The target is the uncharacterized lipoprotein LprP from Mycobacterium bovis.

Target sequence: CIKPNTFDPYANPGRGELDRRQKIVNGRPDLETVQQQLANLDATIRAMIAKYSPQTRFSTGVTVSHLTNGCNDPFTRTIGRQEASELFFGRPAPTPQQWLQIVTELAPVFKAAGFRPNNSVPGDPPQPLGAPNYSQIRDDGVTINLVNGDNRGPLGYSYNTGCHLPAAWRTAPPPLNMRPANDPDVHYPYLYGSPGGRTRDAY

Starting minibinder: MTDEELLARYGRAFEQLADAAIAKALRRAGNPPDMRVQAYAAIVAEDDPGLVDMLVEIELPDGTIQLLSPFVVPVAEAERRYEELLQ

The predicted pose of the binder on its target:
Amino acid sequence: CIKPNTFDPYANPGRGELDRRQKIVNGRPDLETVQQQLANLDATIRAMIAKYSPQTRFSTGVTVSHLTNGCNDPFTRTIGRQEASELFFGRPAPTPQQWLQIVTELAPVFKAAGFRPNNSVPGDPPQPLGAPNYSQIRDDGVTINLVNGDNRGPLGYSYNTGCHLPAAWRTAPPPLNMRPANDPDVHYPYLYGSPGGRTRDAY
Amino acid sequence: MTDEELLARYGRAFEQLADAAIAKALRRAGNPPDMRVQAYAAIVAEDDPGLVDMLVEIELPDGTIQLLSPFVVPVAEAERRYEELLQ
């Protein structure tokens, strides 16, 4: 179905909801802070895998991604950014016994960093420690996916920042010609003292 | 054959396999059909060169990103699907 020719950036969701989303993103750590935390966790994860499954080697393949330049739901159309890792293939996959050792030692690291399980469909209880899926999520959207191969498959590994503001965008708005600043779907509330905020009508 | 050549030749077959993996996950979980592929990747398995490893990342209705259980596809199956597309 073809959308109507008229564009109204506040038709659905309305401006108030977009402001609410942006306030949540503004309250999160800087994108750069989360990137550094993920780099440190990545090193810890890889070291732990190497400790118990030293033959496992990680590779990347050819990737097709449907990520946009902006943030996923529920933070679509904010000025935040969301960045994802490559999808990493670990071969050979750890055995079930090696996997249990790995996740047992990782568990206090993830708990101390504020993570909770993200390894079940919404509404179901988390899968138990030692299950192949040891994926984790934090309230600020940081996600780490770790899923062991079950039958001849590889270990799968990826991570994602969730929606966060680049540090520079807290003290100076992005230039009007920057992505996502040029994306007509991005909501620009009255941030940083700008008159009217950025909409087609405000600029 | 490089990974890029593999994708160029068999890319539609891999896309069909990613869609099938999502359909299987939906049946098992009983979720509504609004899950969608966020990303997928493929590589020839180094330990078993007759297989292609696949990873599929999905976006759930609430916006969270999950990685499906990794799986393998025989290279011969990818070739067969490609040949079928030529017809």

All structures and outcomes here were computed rather than measured, with each effect judged from a predicted interface.

Versus the starting design, which served as the first template, the A45W+E57V+F71L variant was predicted to be the weaker binder. W45 reached across target R57, F58, S59, F89 and R91, but the pose shifted and binder Q38 lost its backbone hydrogen bond with target H66. V57 gave up the glutamate's hydrogen bond to target S158 and its packing on L87, while position 71 stayed marginal. These losses may have outweighed the tryptophan's new contacts, and the template was kept.

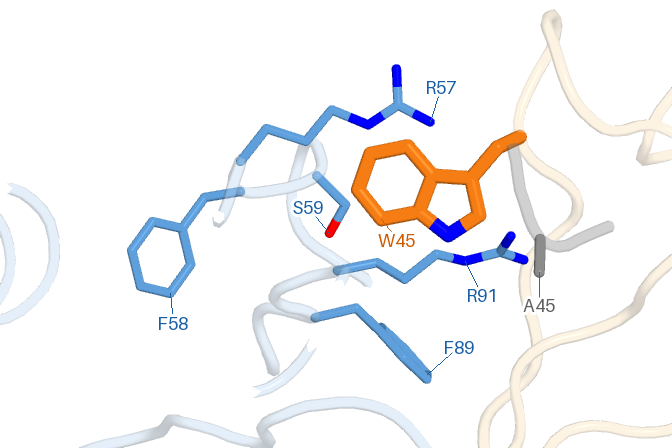
A45W by target R57, F58, S59, F89 and R91, with the old binder laid onto the new pose (old side chain gray, new one orange, target residues blue). Throughout, dashed lines are the polar contacts of just the one model drawn; the text counts only contacts that most of the models share.

In this model, N31L+E59N+S69P appeared to leave the binder no better or worse at binding the target. N59 still rested on target N72 and removed a negative charge next to target D73. Position 31 made no steady contact, and 69 only grazed target V147. Any relief of repulsion may have been offset by the loss of hydrogen bonds to target N118. The variant was not adopted.

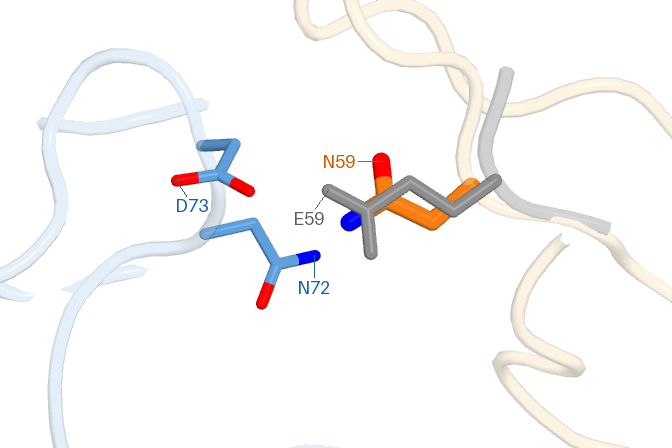
E59N beside target N72 and D73.

The binder with G63H+V72Y was predicted to match the template, which stayed in place. Both larger side chains found something to lean on: H63 met target D73 and P74, and Y72 met target R152. However, binder E59 and L60 lost their packing on target N72 and P122, suggesting an exchange of contacts with no net benefit.

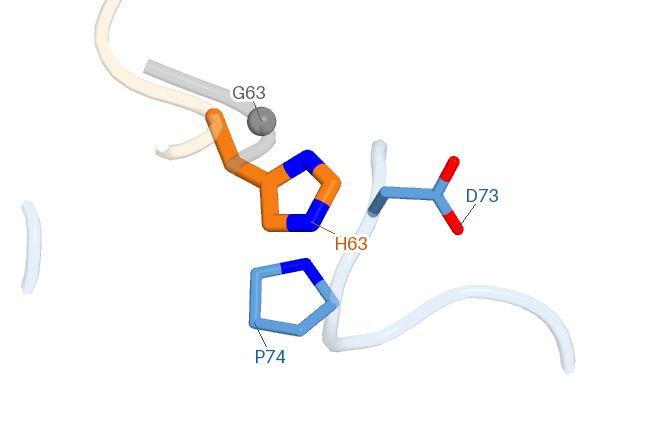
G63H with target D73 and P74.

Versus the template, the E59Q+Q66H variant was predicted to be a slightly stronger binder, and it became the new template. Glutamine has nearly the shape of glutamate but is neutral and can donate hydrogen bonds. Q59 kept the packing on target N72 and bonded to the backbone of D73, whose like charge had been close to E59. Binder H66 packed on target N118, replacing hydrogen bonds to N118 and the S120 backbone. Charge relief is a plausible contributor, but neither mutation was tested alone, and the earlier variant containing E59N had brought no gain.

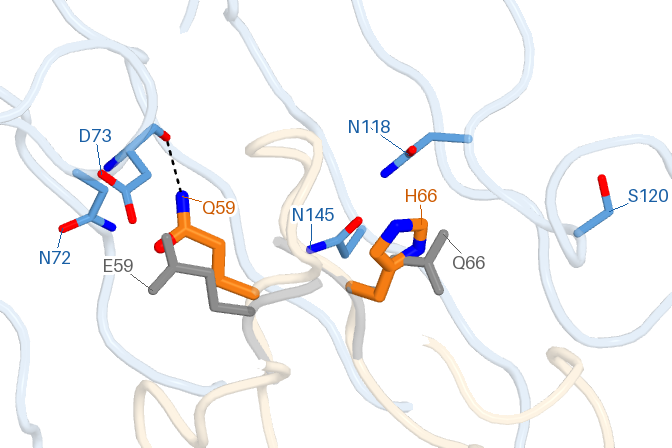
E59Q and Q66H among target N72, D73, N118, S120 and N145.

In this model, V37Y+Y40L+D53K appeared to leave the binder far worse at binding the target, and it was discarded. No reliable pose emerged, so only the old contacts offer clues. Binder V37 had been peripheral, Y40 had paired its backbone with target V64, and D53 had formed a salt bridge with target R91. Lysine at 53 would turn that attraction into repulsion, making it the leading suspect.

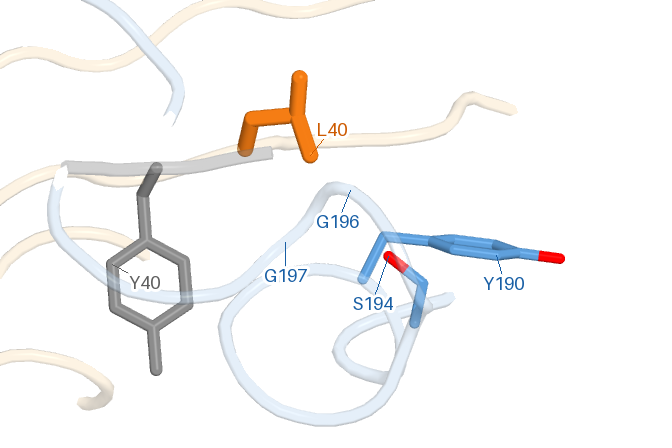
Y40L, with the old binder laid onto the new pose, near target Y190, S194, G196 and G197.

The binder with A39K was expected to match the template. Alanine had touched target S65, and the longer lysine also reached T63, L87 and the backbone of S85. Binder Q59 meanwhile lost its hydrogen bond to target D73. The extra reach brought no clear advantage, and the template was unchanged.

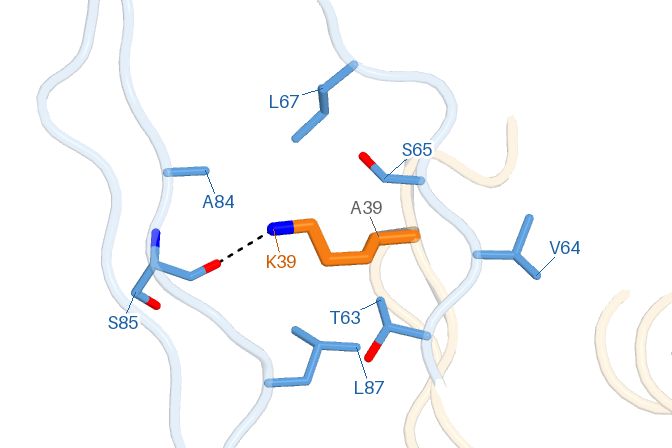
A39K near target T63, S65, S85 and L87.

Versus the template, the Q59H+P70L variant was predicted to bind far more weakly and was dropped. Binder Q59 had engaged target N72 and D73, and P70 had nestled against target V147 and P154. With both replaced, the binder could not be placed with confidence. Proline restricts the backbone, so its removal may have loosened the loop, although this pair cannot separate the two effects.

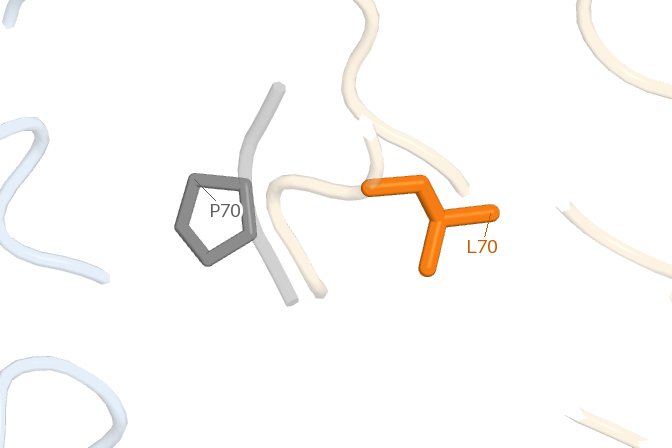
P70L, with the old binder laid onto the new pose and no target residue close enough to draw.

In this model, I43T+H66S+L67I appeared to leave binding about the same, and the template stood. T43 retained target F89 but lost G61 and R91, and S66 only brushed target N118. I67 lost target Y157 but still covered N145, V147 and G156, suggesting that this patch accepts another hydrophobic side chain of leucine's size.

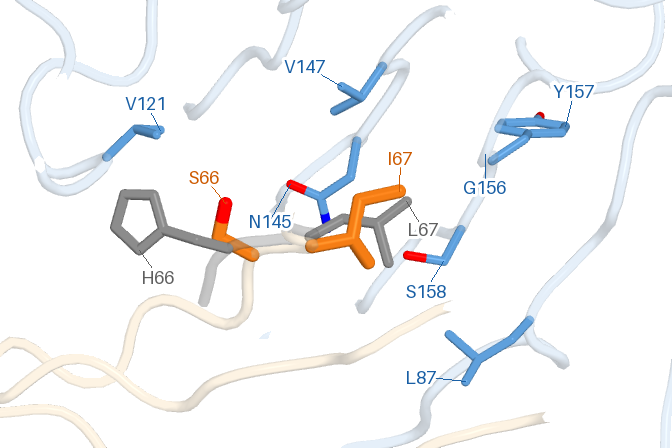
L67I and H66S with target V121, N145, V147, G156 and Y157.

The binder with S69P alone was predicted to outbind the template slightly, and the mutation was carried forward. Serine and proline both barely reached target V147, so direct contacts do not explain the gain. A second proline beside binder P70 may have stiffened the loop. Any such benefit was small enough to go unseen when S69P accompanied N31L+E59N.

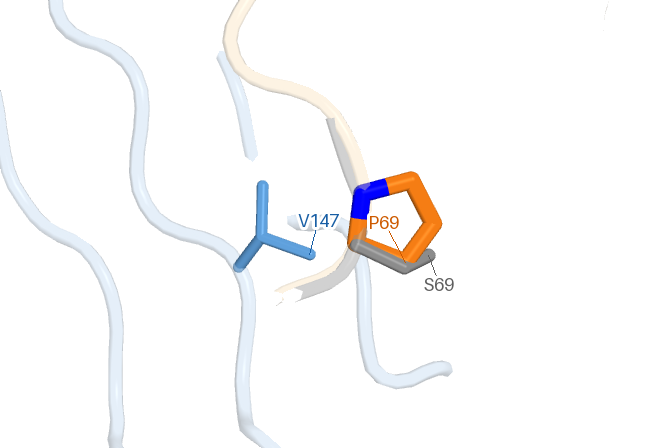
S69P next to target V147.

Versus the template, the A39K+E46T+E57Q variant was predicted to be the stronger binder, and it took over as the template. Locally, little changed: K39 still touched target S65, T46 drew back from target R91, and Q57 kept the packing on target L87 and the hydrogen bond to S158.

The pose, however, shifted. Binder Q38 and Y40 lost their backbone bonds to target H66 and V64, and the first strand now paired through A41 with target V64 and S65, and through I43 with target V62. On the binder's helix, F14 and A29 gained contacts with target V64 and P122. A neutral amide may be easier to bury against target L87 than a carboxylate, but no variant isolated E57Q, and A39K alone had made no difference. The credit belongs to the combination.

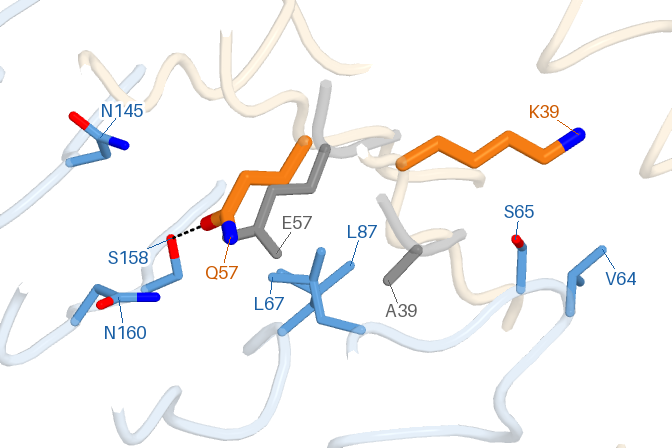
E57Q and A39K with target V64, S65, L87 and S158.

In this model, P70L alone appeared to leave the binder far worse at binding the target, and it was rejected. The proline had packed on target V147 and P154, and without it no dependable pose remained. Leucine is also hydrophobic, so the ring's compact shape or backbone constraint was probably what mattered. This mutation could also account for the earlier result with Q59H+P70L.

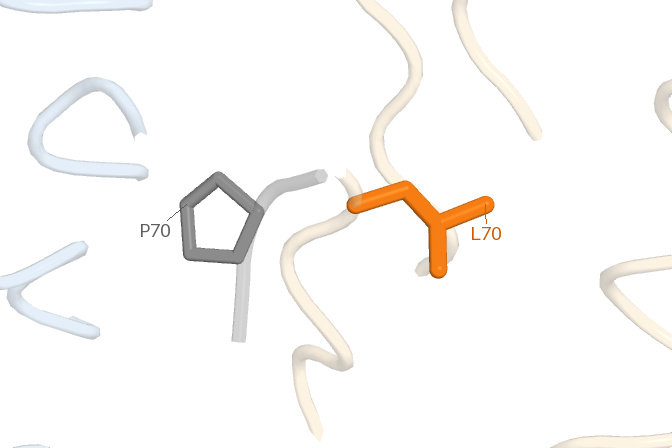
P70L, with the old binder overlaid on the new pose and no target residue within drawing distance.

The binder with D3S+Q38W+A42V was predicted to match the template and was not kept. S3 stayed on target V62, while W38 exchanged target L67 for D73 and hydrogen bonded to N72. V42 retained alanine's contacts with target L87 and F89 and added G61 and V62. There seemed to be room for a small enlargement at 42, with no evident reward.

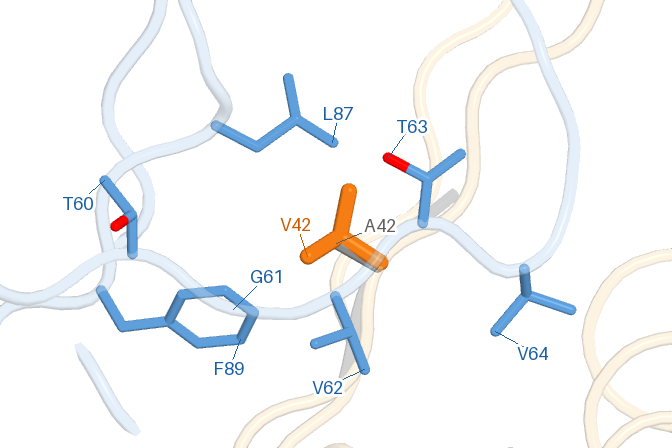
A42V among target G61, V62, L87 and F89.

Versus the template, the Y40L+L60M+H66V variant was predicted to be an equally good binder, so nothing was carried forward. L40 kept target L67 and L87 but lacked tyrosine's hydrogen bond to the S85 backbone. M60 stayed on target P122, and V66 packed on target S120 and V121 in place of histidine's contacts with N119 and P122. Tolerance of Y40L fits the earlier suspicion of D53K, though the pose had since changed.

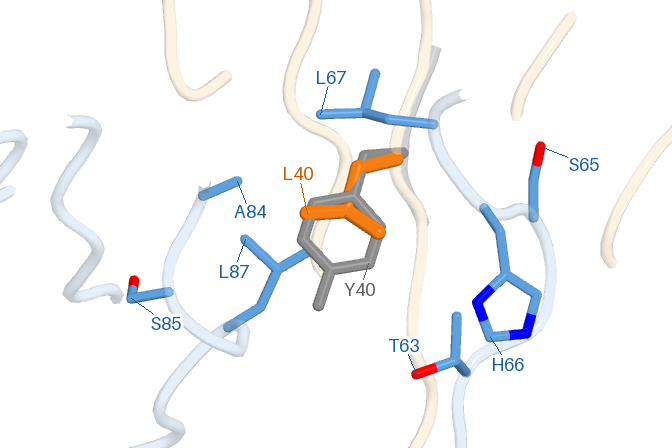
Y40L near target T63, H66, L67, S85 and L87.

In this model, A42I+L67V+L68Y appeared to make binding far worse, and the variant was set aside without a trustworthy pose. Binder A42 had faced target L87 and F89, binder L67 had covered target N145, V147, G156 and Y157, and L68 had hardly touched the target. Isoleucine may have crowded the first site while valine underfilled the second, but their shares are unknown.

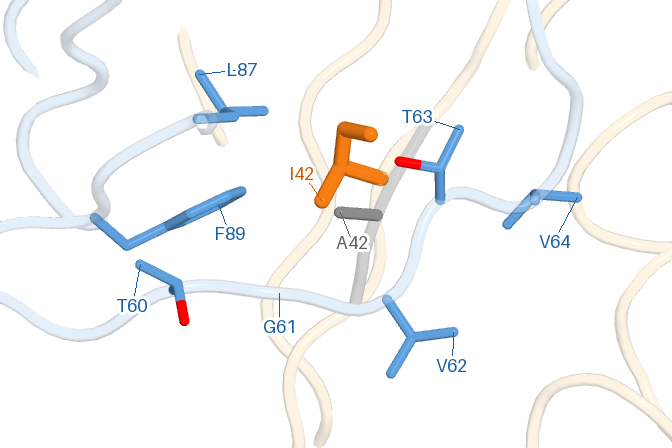
A42I with target G61, V62, L87 and F89.

The binder with R28K+Y40S+V72T was expected to match the template, which was retained. K28 lost the salt bridge with target D124, and S40 kept only target H66 from tyrosine's broad footprint. T72 gained a hydrogen bond to target R91. Either the new contacts compensated, or the lost ones contributed less than their appearance suggested.

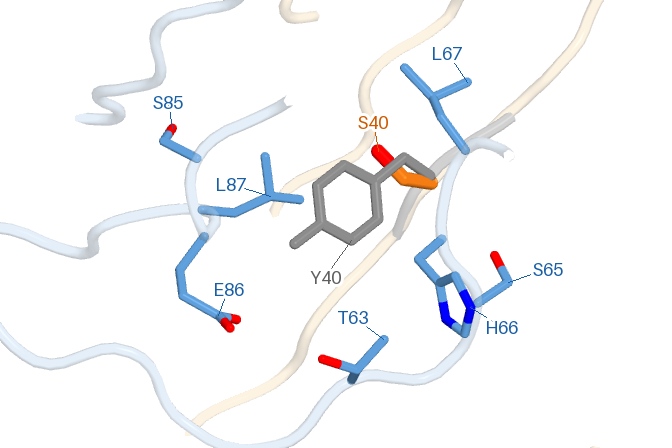
Y40S beside target T63, H66, L67, S85 and L87.

Versus the template, the A29S+A42F+L67P variant was predicted to be a far weaker binder, with no convincing pose, and was discarded. Binder A29 had touched target P122, but the strand mutations are likelier culprits. Phenylalanine at 42 would need much more room against target L87 and F89. Proline at 67 would remove leucine's reach toward target V147 and, lacking a backbone NH, could disrupt the binder's third strand.

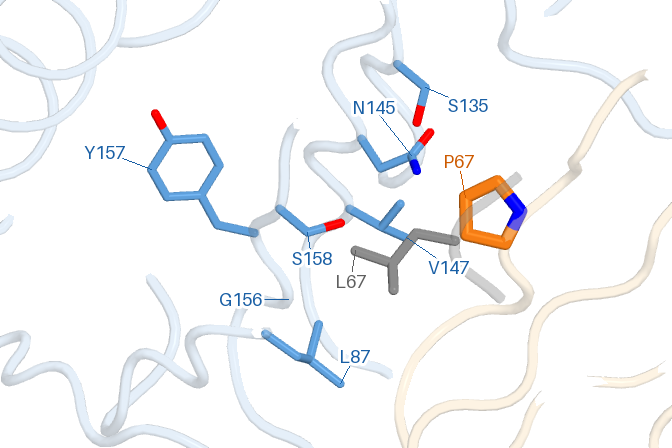
L67P with target N145, V147, G156 and Y157.

In this model, I43Y+L67N appeared to leave the binder slightly worse at binding, so the template remained. Y43 preserved the backbone pairing with target V62 and the packing on V62 and V64. N67 kept target N145 and hydrogen bonded to S158, but lost V147, G156 and Y157. The polar bond may have partly repaid the lost packing, although the binder's helix also shed contacts with target V62 and V64.

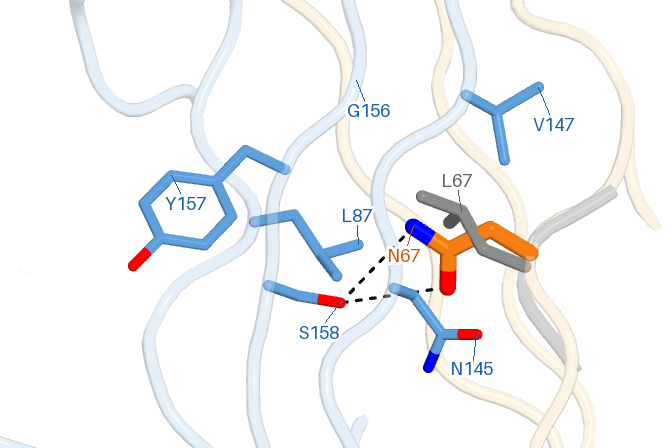
L67N among target N145, V147, G156, Y157 and S158.

The binder with Q38S+A42L+I65Q was predicted to underperform the template by a wide margin and was dropped. S38 lost most of glutamine's contact with target L67 and N72. L42 gained target G61 and V62 but left F89. Q65 hydrogen bonded to target N160, where isoleucine had packed, and lost the backbone bond to N145. Every variant with a residue larger than valine at 42 fared badly, which suggests a size limit, although each carried other mutations.

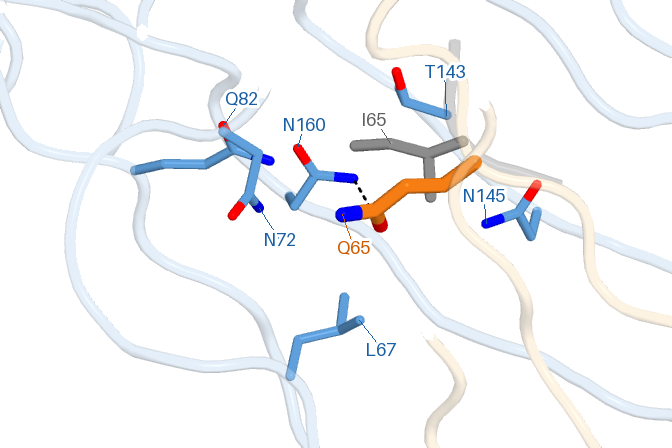
I65Q near target N72, Q82, T143, N145 and N160.

Versus the template, the R36V+P69T variant was predicted to bind about equally well and was not adopted. Neither residue at 36 made steady contact. T69 lost proline's packing on target V121 and only skimmed V147. This fits a small, context-dependent benefit from proline at 69, in contrast to the strong dependence on its neighbor at 70.

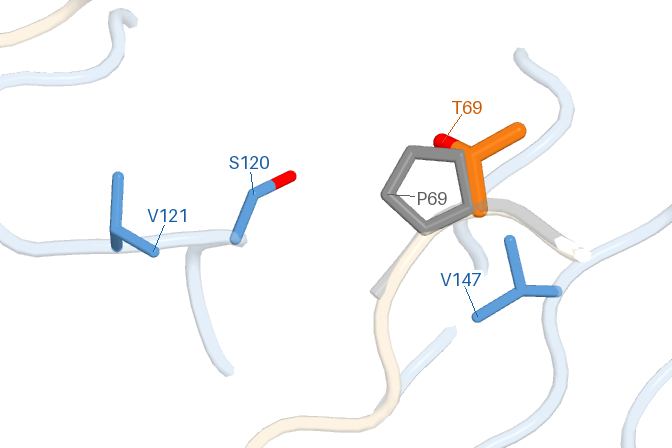
P69T with target S120, V121 and V147.

The best design overall carried A39K+E46T+E57Q+E59Q+Q66H+S69P. It had a confidently modelled interface and was predicted to bind far better than the start.

Final sequence: MTDEELLARYGRAFEQLADAAIAKALRRAGNPPDMRVQKYAAIVATDDPGLVDMLVQIQLPDGTIHLLPPFVVPVAEAERRYEELLQ

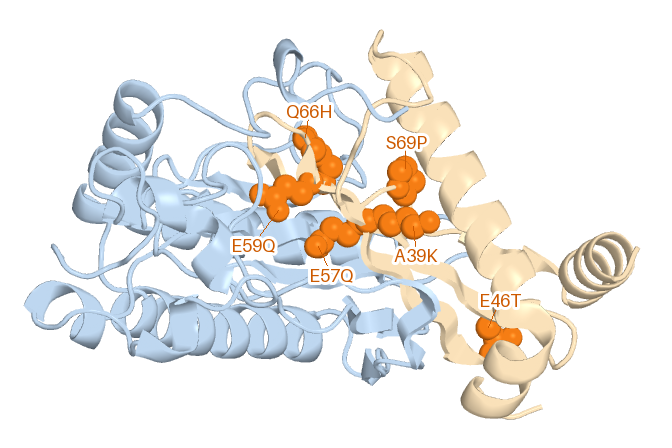
The final complex, with the target pale blue, the binder pale orange and side chains that differ from the start as orange spheres.

Against LprP, the predictions favor a binder whose first strand pairs, through the backbone at 41 and 43, with target V62, V64 and S65, while A42 and L55 cover target L87 and F89. The clearest side-chain requirement is proline at 70, against target V147 and P154. Position 42 appears to need a small residue, alanine or valine, and 67 is best served by leucine or isoleucine over target N145, V147 and G156. Evidence from combined mutations also supports keeping aspartate at 53 opposite target R91 and isoleucine at 65 against target N160.

The favored combinations place neutral glutamines at 57, by target L87 and S158, and at 59, by target N72 and D73, with proline at 69 a minor extra. Binder positions 28, 36, 40, 60 and 66 are more forgiving. The predictions argue against replacing P70 and, less directly, against a positive charge at 53, bulk at 42, and a shorter, polar or strand-breaking residue at 67.